# Side-chain swaps in a minibinder against an ABM domain-containing protein

Target, an ABM domain-containing protein: MSNTRVRVVARVVALPDQVEEVKTILLGLIEPTRQEDGCIVYELLQNQKDPSDFTFVEEWESQELLNTHLATPHLTKAASQLQGLITAEPDIRVYQLLR

Starting minibinder, 86 residues: SAVEGFEEQELFYQEMLRRYLEEGEPEGPAIPYYQFLFSDLDPEEKEEVLRRKREAVRRGASPEEVFREAARKLLEVYRRREEEAQ

Co-folded model of the target and the binder:
Amino acid sequence: MSNTRVRVVARVVALPDQVEEVKTILLGLIEPTRQEDGCIVYELLQNQKDPSDFTFVEEWESQELLNTHLATPHLTKAASQLQGLITAEPDIRVYQLLR
Amino acid sequence: SAVEGFEEQELFYQEMLRRYLEEGEPEGPAIPYYQFLFSDLDPEEKEEVLRRKREAVRRGASPEEVFREAARKLLEVYRRREEEAQ
């Protein structure tokens, strides 16, 4: 029974002159987030054709544990730091695994 | 159920964002709640929120004030959705 697991894909696009700063902030989330209870997958991808285009691929044991992640100091600090460095609001979508 | 759980999550995020706006706390967990709520808006609703942000930027608002204006508009959109669903 794994239908309580949640998959998240979050796209973050840096302003053209802020790519390295955004990358640094996003990379800083990796180890603290992977240490959280309920984090199964937490990976950061950079688009090979567009270095400003970043995507997190995530898997969490439950919605409740994802909610705990949203309140962590490391995530809230990163979210604050990104203000003014990204082109638009992050595009965050929650998925159900089909296969 | 996943559908019912998702609706409860949105109400929880709205409440947390509302408390942030009322209590005046600077940068805290409110930004991630905002980002999830914003991501679930349709394109026209997203534009309403983004327009409010641009207006705040044009008048020279601080980053914190820009976020507050965006969050306030976001909650207005969700309130309108709830009223229309009744």
């Amino acid at each position: 029974m794994s239908n309580t697991r949640v998959r998240v894909v979050a796209r973050v696009v840096a302003l053209p002159d802020q790519v390295e700063e955004v990358k640094t902030i996003l990379l800083g989330l990796i180890e603290p987030t992977r240490q959280e209870d309920g984090c199964i997958v937490y990976e950061l991808l950079q688009n090979q054709k567009d270095p400003s285009d970043f995507t997190f691929v995530e898997e969490w044991e439950s919605q409740e544990l994802l909610n705990t992640h949203l309140a962590t100091p490391h995530l809230t600090k990163a979210a604050s730091q990104l203000q003014g460095l990204i082109t638009a609001e992050p595009d965050i979508r929650v998925y159900q695994l089909l296969r | 159920s996943a559908v019912e759980g998702f609706e409860e999550q949105e109400l929880f995020y709205q409440e947390m964002l509302r408390r942030y706006l009322e209590e005046g706390e600077p940068e805290g967990p409110a930004i991630p709640y905002y980002q999830f709520l914003f991501s679930d808006l349709d394109p026209e609703e997203k534009e309403e929120v983004l327009r409010r942000k641009r207006e705040a930027v044009r008048r020279g608002a601080s980053p914190e004030e820009v976020f507050r204006e965006a969050a306030r508009k976001l909650l207005e959109v969700y309130r309108r959705r709830e009223e229309e669903a009744q």

The site combined a helical face of the target, including Q63, N67, L70 and A79, with loop residues E89 and P90 and strand residues I92 and V94. Binder helix 2 lay across it, while helix 1 reached target Q63 and N67 and helix 3 reached target E89. Every structure and verdict below came from computation, not measurement.

Each variant was compared with the parent sequence, meaning the best design up to that point. Residues belong to the binder unless marked as the target's.

## 1. G5E/P29S

G5 in helix 1 had no stable contact, while P29 in helix 2 rested against target A71. The pair was predicted to be strongly beneficial and was carried forward. E5 hydrogen-bonded to target S2, S29 only grazed target T76, and Y34 lost its hydrogen bond to target E89. The new polar anchor may explain the gain, although neither swap was tested alone.

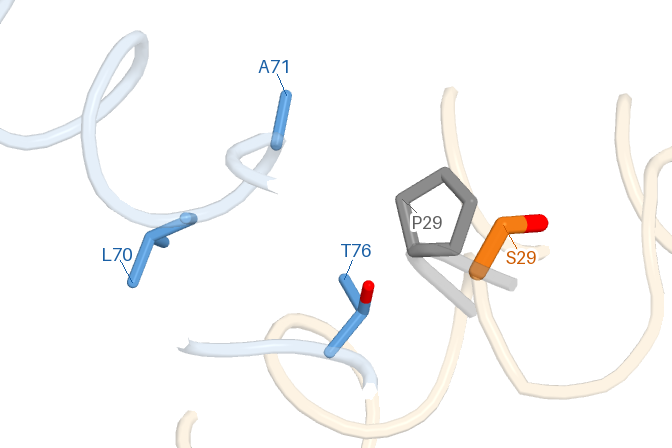
P29S near target L70, A71 and T76, with the old side chain gray, the new one orange and target residues blue. Each close-up shows one of several predicted models, with close polar atoms joined by dashes; the text counts only contacts that most of the models share.

## 2. Y33P

Y33 in helix 2 lay against target L70. Proline was expected to hurt greatly, and no reliable complex was obtained. It removed the aromatic ring and a backbone amide hydrogen, so both packing and helix geometry may have suffered.

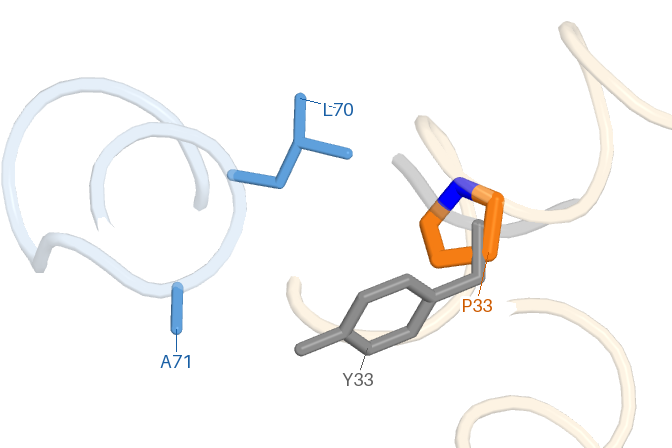
Y33P beside target L70 and A71.

## 3. Y34G

The neighboring Y34 leaned on target E89. Its replacement was predicted to be strongly deleterious, leaving the binder's placement uncertain. Glycine offers no side chain for packing and probably also loosened helix 2.

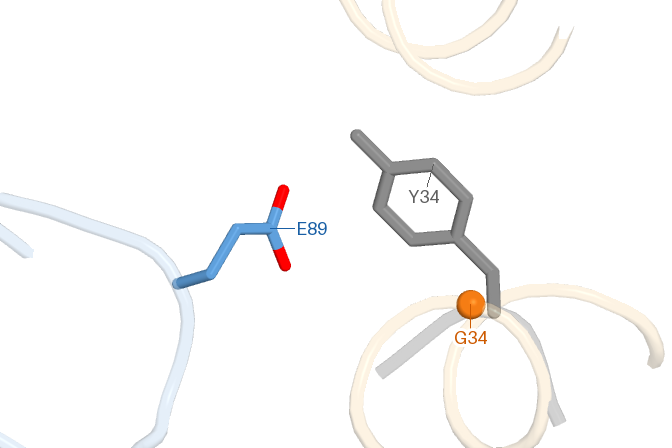
Y34G with target E89.

## 4. F12N/I31L

F12 in helix 1 contacted target N67, and I31 in helix 2 contacted target A79 and S80. Together the swaps were expected to hurt severely. No dependable binding mode emerged. Losing the broad ring of F12 was a plausible cause, but could not be separated from the altered branching at position 31.

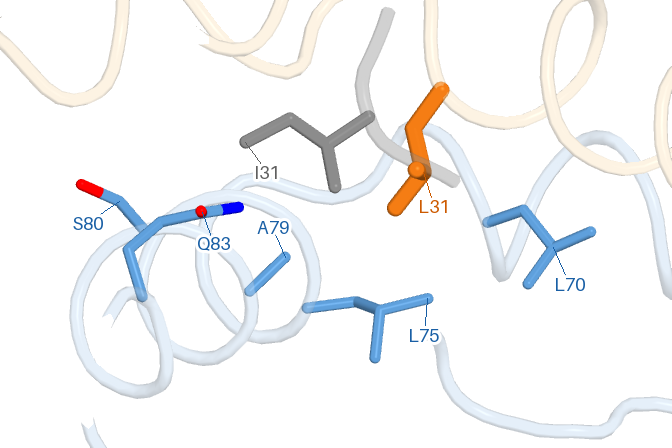
I31L among target L70, L75, A79, S80 and Q83.

## 5. F12M/S29V

In the parent sequence, F12 met target N67 and S29 skimmed target T76. This variant was predicted to be strongly deleterious. Both new residues kept those contacts, while Y13 gained packing against target N67 and P32 lost it against target T76. These small shifts did not readily explain so large a penalty.

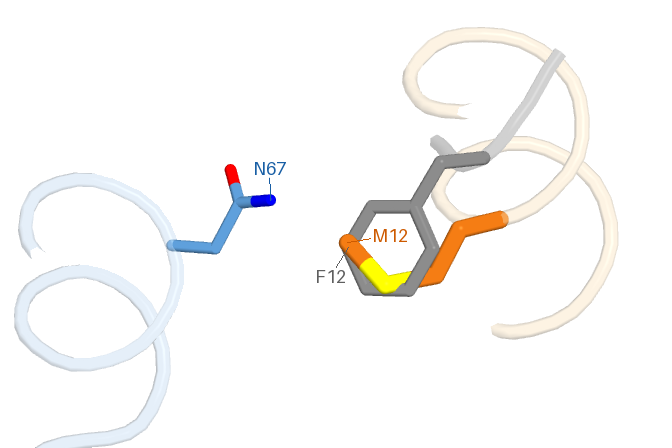
F12M next to target N67.

## 6. Q9G

Q9 in helix 1 touched target Q63 and hydrogen-bonded to target N67. Glycine was predicted to be beneficial and entered the parent sequence. G9 scarcely reached target Q63, but A2 now packed against target Q96, and hydrogen bonds formed from E5 to target T4 and from Q35 to target E89. Removing the side chain may have let the binder settle more favorably, outweighing the lost bond.

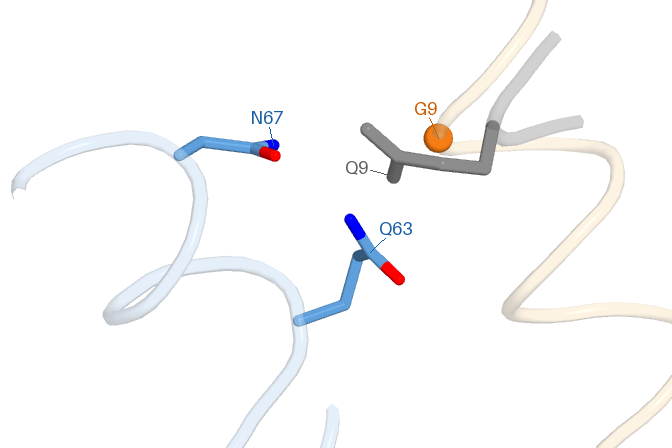
Q9G opposite target Q63 and N67.

## 7. E5M/F12T

E5 hydrogen-bonded to target S2 and T4, and F12 rested on target N67. The combination was expected to hurt substantially. Neither replacement held a stable contact, F6 moved from target V94 to target N67 and L70, and the recently gained A2 and Q35 interactions disappeared. Helix 1 apparently shifted once it lacked both the carboxylate and the ring.

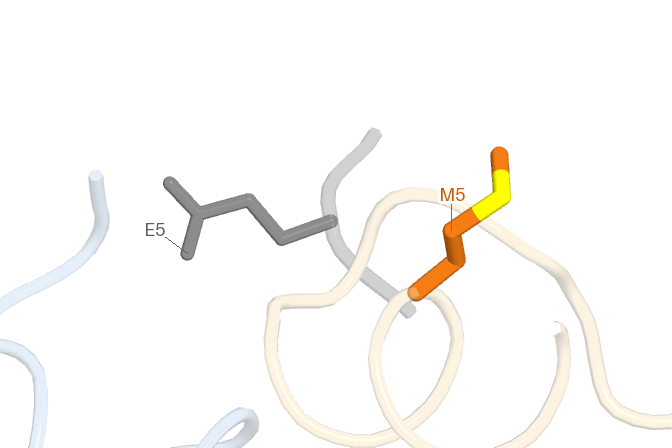
E5M, with the old binder overlaid on the new pose and no target residue near enough to draw.

## 8. A71R

The binder's A71, in helix 4, had no lasting contact with the target. Arginine there was predicted to be strongly deleterious, and the complex could not be modelled with confidence. Interface contacts offered no explanation, though a long, charged side chain might have disturbed the binder's own fold.

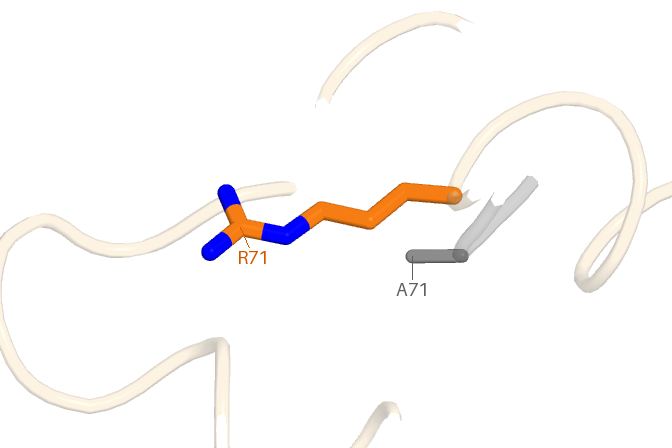
Binder swap A71R overlaid on the earlier pose, with no target residue near enough to draw.

## 9. F36Y/F38K

Within helix 2, F36 sat among target L66, L70, I92 and V94, and F38 lay against target E89. Changing both was expected to hurt badly. No reliable arrangement was found, despite lysine's potential to pair with glutamate. Burying a hydroxyl in a nonpolar pocket was a likely cost, and losing the F38 ring may have been another.

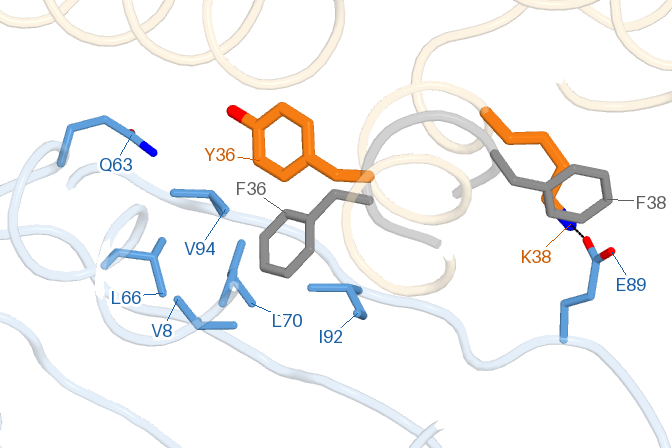
F36Y/F38K with target V8, Q63, L66, L70, E89, I92 and V94.

## 10. F6E/F12L

Two rings of helix 1, F6 and F12, contacted target V94 and N67, respectively. Their joint replacement was predicted to be strongly deleterious, with no trustworthy pose. A charge would be poorly suited to a valine surface, and leucine may have been an inadequate substitute for a flat ring.

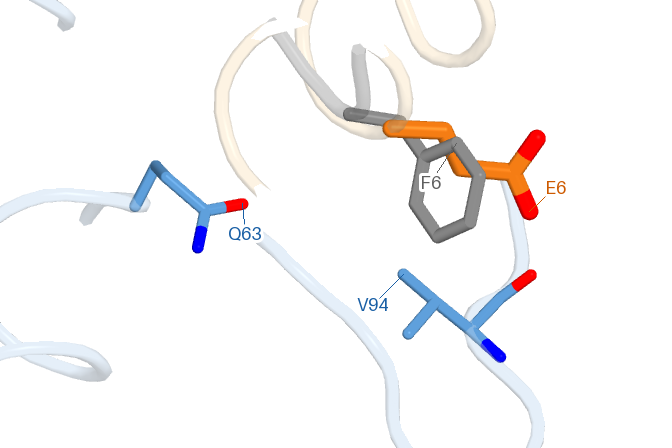
F6E overlaid on the earlier pose, near target Q63 and V94.

## 11. Y13F/I31L

Y13 in helix 1 hydrogen-bonded to target Q63 and N67 and touched target L70, while I31 covered target A79, S80 and Q83. The variant was expected to hurt. L31 kept the same partners, whereas F13 packed against target N67 and L70 without the hydrogen bonds; E5 also lost its bond to target T4. The missing hydroxyl seemed the likelier cause, although leucine could have contributed.

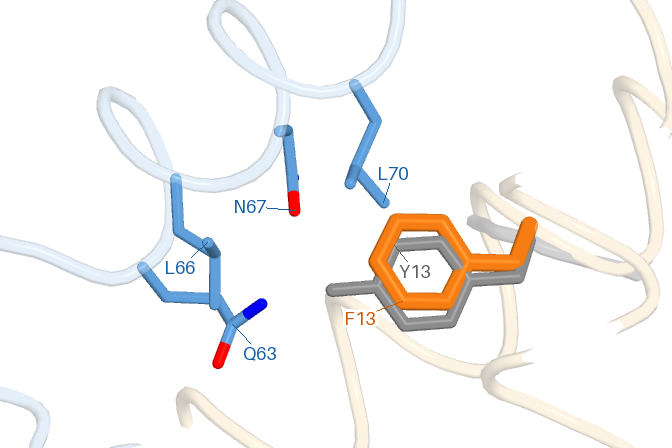
Y13F beside target Q63, L66, N67 and L70.

## 12. E5Q/Q35M

E5 was hydrogen-bonded to target S2 and T4, while Q35 in helix 2 bonded to target E89 and touched target P90. These swaps were predicted to be strongly deleterious. Q5 made only glancing contacts, and M35 retained only the packing against target P90. Y34 regained its bond to target E89, but P32 lost its packing against target T76. A neutral amide may have anchored helix 1 less well than a carboxylate, though that change was not isolated.

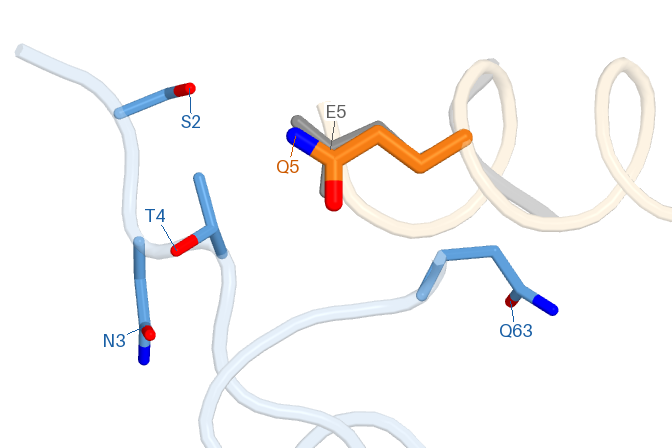
E5Q near target S2, N3, T4 and Q63.

## 13. S29P/Q35W

S29 lightly brushed target T76, and Q35 engaged target E89 and P90. The pair was expected to help, and both swaps joined the parent sequence. W35 gave up the hydrogen bond but spanned target A79 and P90, while the restored P29 only grazed target L70 and T76. Y34 recovered its bond to target E89, and Y13 added packing against target N67. The indole probably covered more nonpolar surface, and proline may have steadied the start of helix 2; their contributions were not separated.

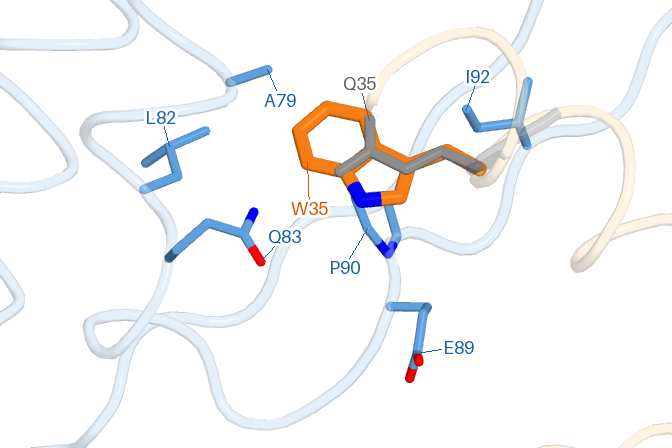
Q35W among target A79, L82, Q83, E89, P90 and I92.

## 14. G28T

G28, in the loop before helix 2, made marginal contact with target T76. Threonine was predicted to be neutral and was not retained. T28 had no stable partner, suggesting that this position contributed little to the interface.

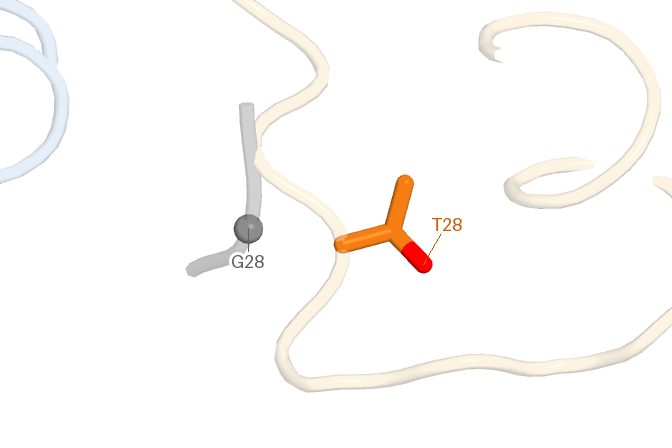
G28T, with no target residue close enough to show.

## 15. Y13Q/S39W

Y13 engaged target Q63, N67 and L70, while S39 in helix 2 hydrogen-bonded to the backbone of target P90 and I92. The variant was predicted to be deleterious. Q13 kept only a bond to target N67, and W39 lay against target I92 and R93 without the backbone bonds. The added bulk apparently did not repay the losses at the two positions.

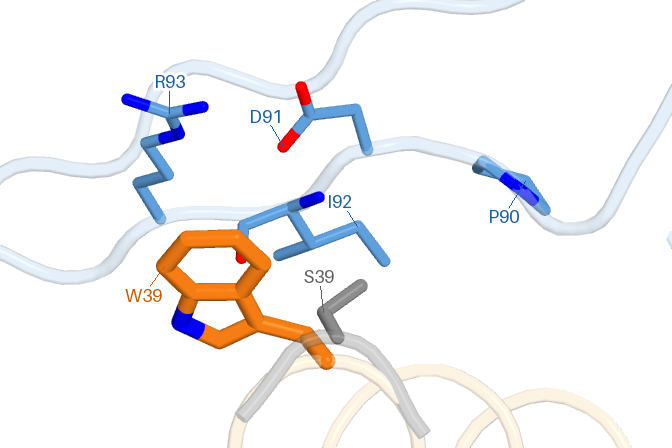
S39W alongside target P90, D91, I92 and R93.

## 16. Y34K/K53H

Y34 and K53 converged on target E89, the former through packing and a hydrogen bond, the latter through a salt bridge from helix 3. Swapping both was expected to hurt severely, and the binder could not be placed reliably. Histidine, being mostly uncharged, would be a poor salt-bridge partner, and a lysine at position 34 apparently could not compensate.

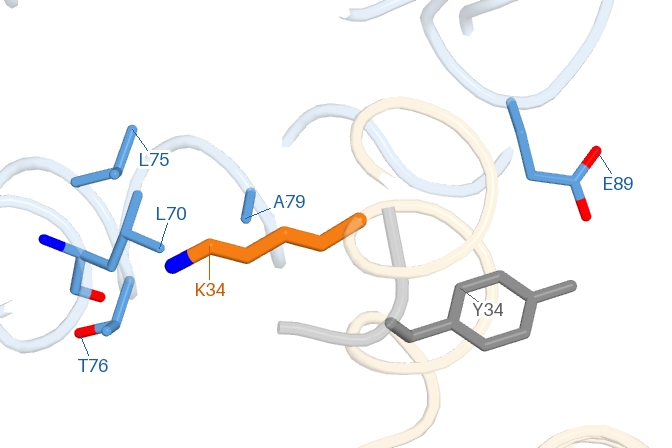
Y34K overlaid on the earlier pose, with target L70, L75, T76, A79 and E89.

## The final design and the target's preferences

The best design was variant 13, which ranked far above the start and had a confidently predicted interface. Its net changes were G5E/Q9G/Q35W, since position 29 had returned to proline.

Final sequence: SAVEEFEEGELFYQEMLRRYLEEGEPEGPAIPYYWFLFSDLDPEEKEEVLRRKREAVRRGASPEEVFREAARKLLEVYRRREEEAQ

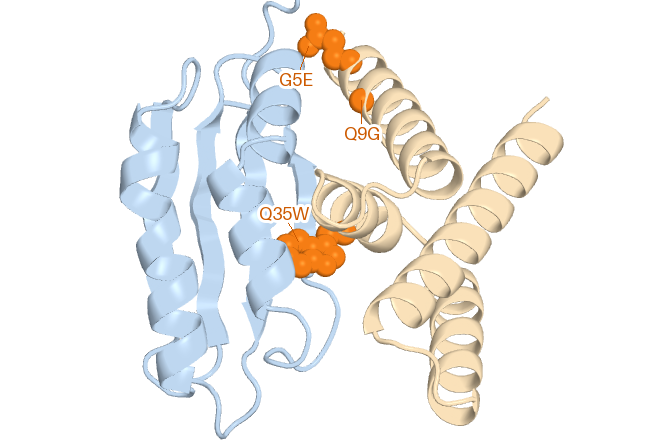
The final complex, with the target pale blue, the binder pale orange and side chains that differ from the start as orange spheres.

The predictions favored a largely nonpolar, aromatic face on helix 2. F36 occupied the pocket of target L66, L70, I92 and V94; I31, P32 and Y33 covered the helical surface; and W35 bridged target A79 and P90. Around this core, the small hydroxyl side chain of S39 reached the target backbone, while the rings of Y34 and F38 and the positive charge of K53 surrounded target E89.

On helix 1, they favored glutamate at position 5 near target S2, phenylalanines at 6 and 12, glycine over glutamine at 9, and tyrosine at 13 to bond with target Q63 and N67. Many of these preferences rested on paired swaps and so remained inferences. The clearest changes to avoid were proline or glycine in place of the tyrosines of helix 2 and arginine at binder position 71. Variants that replaced an interface phenylalanine or the E5 carboxylate were also consistently disfavored.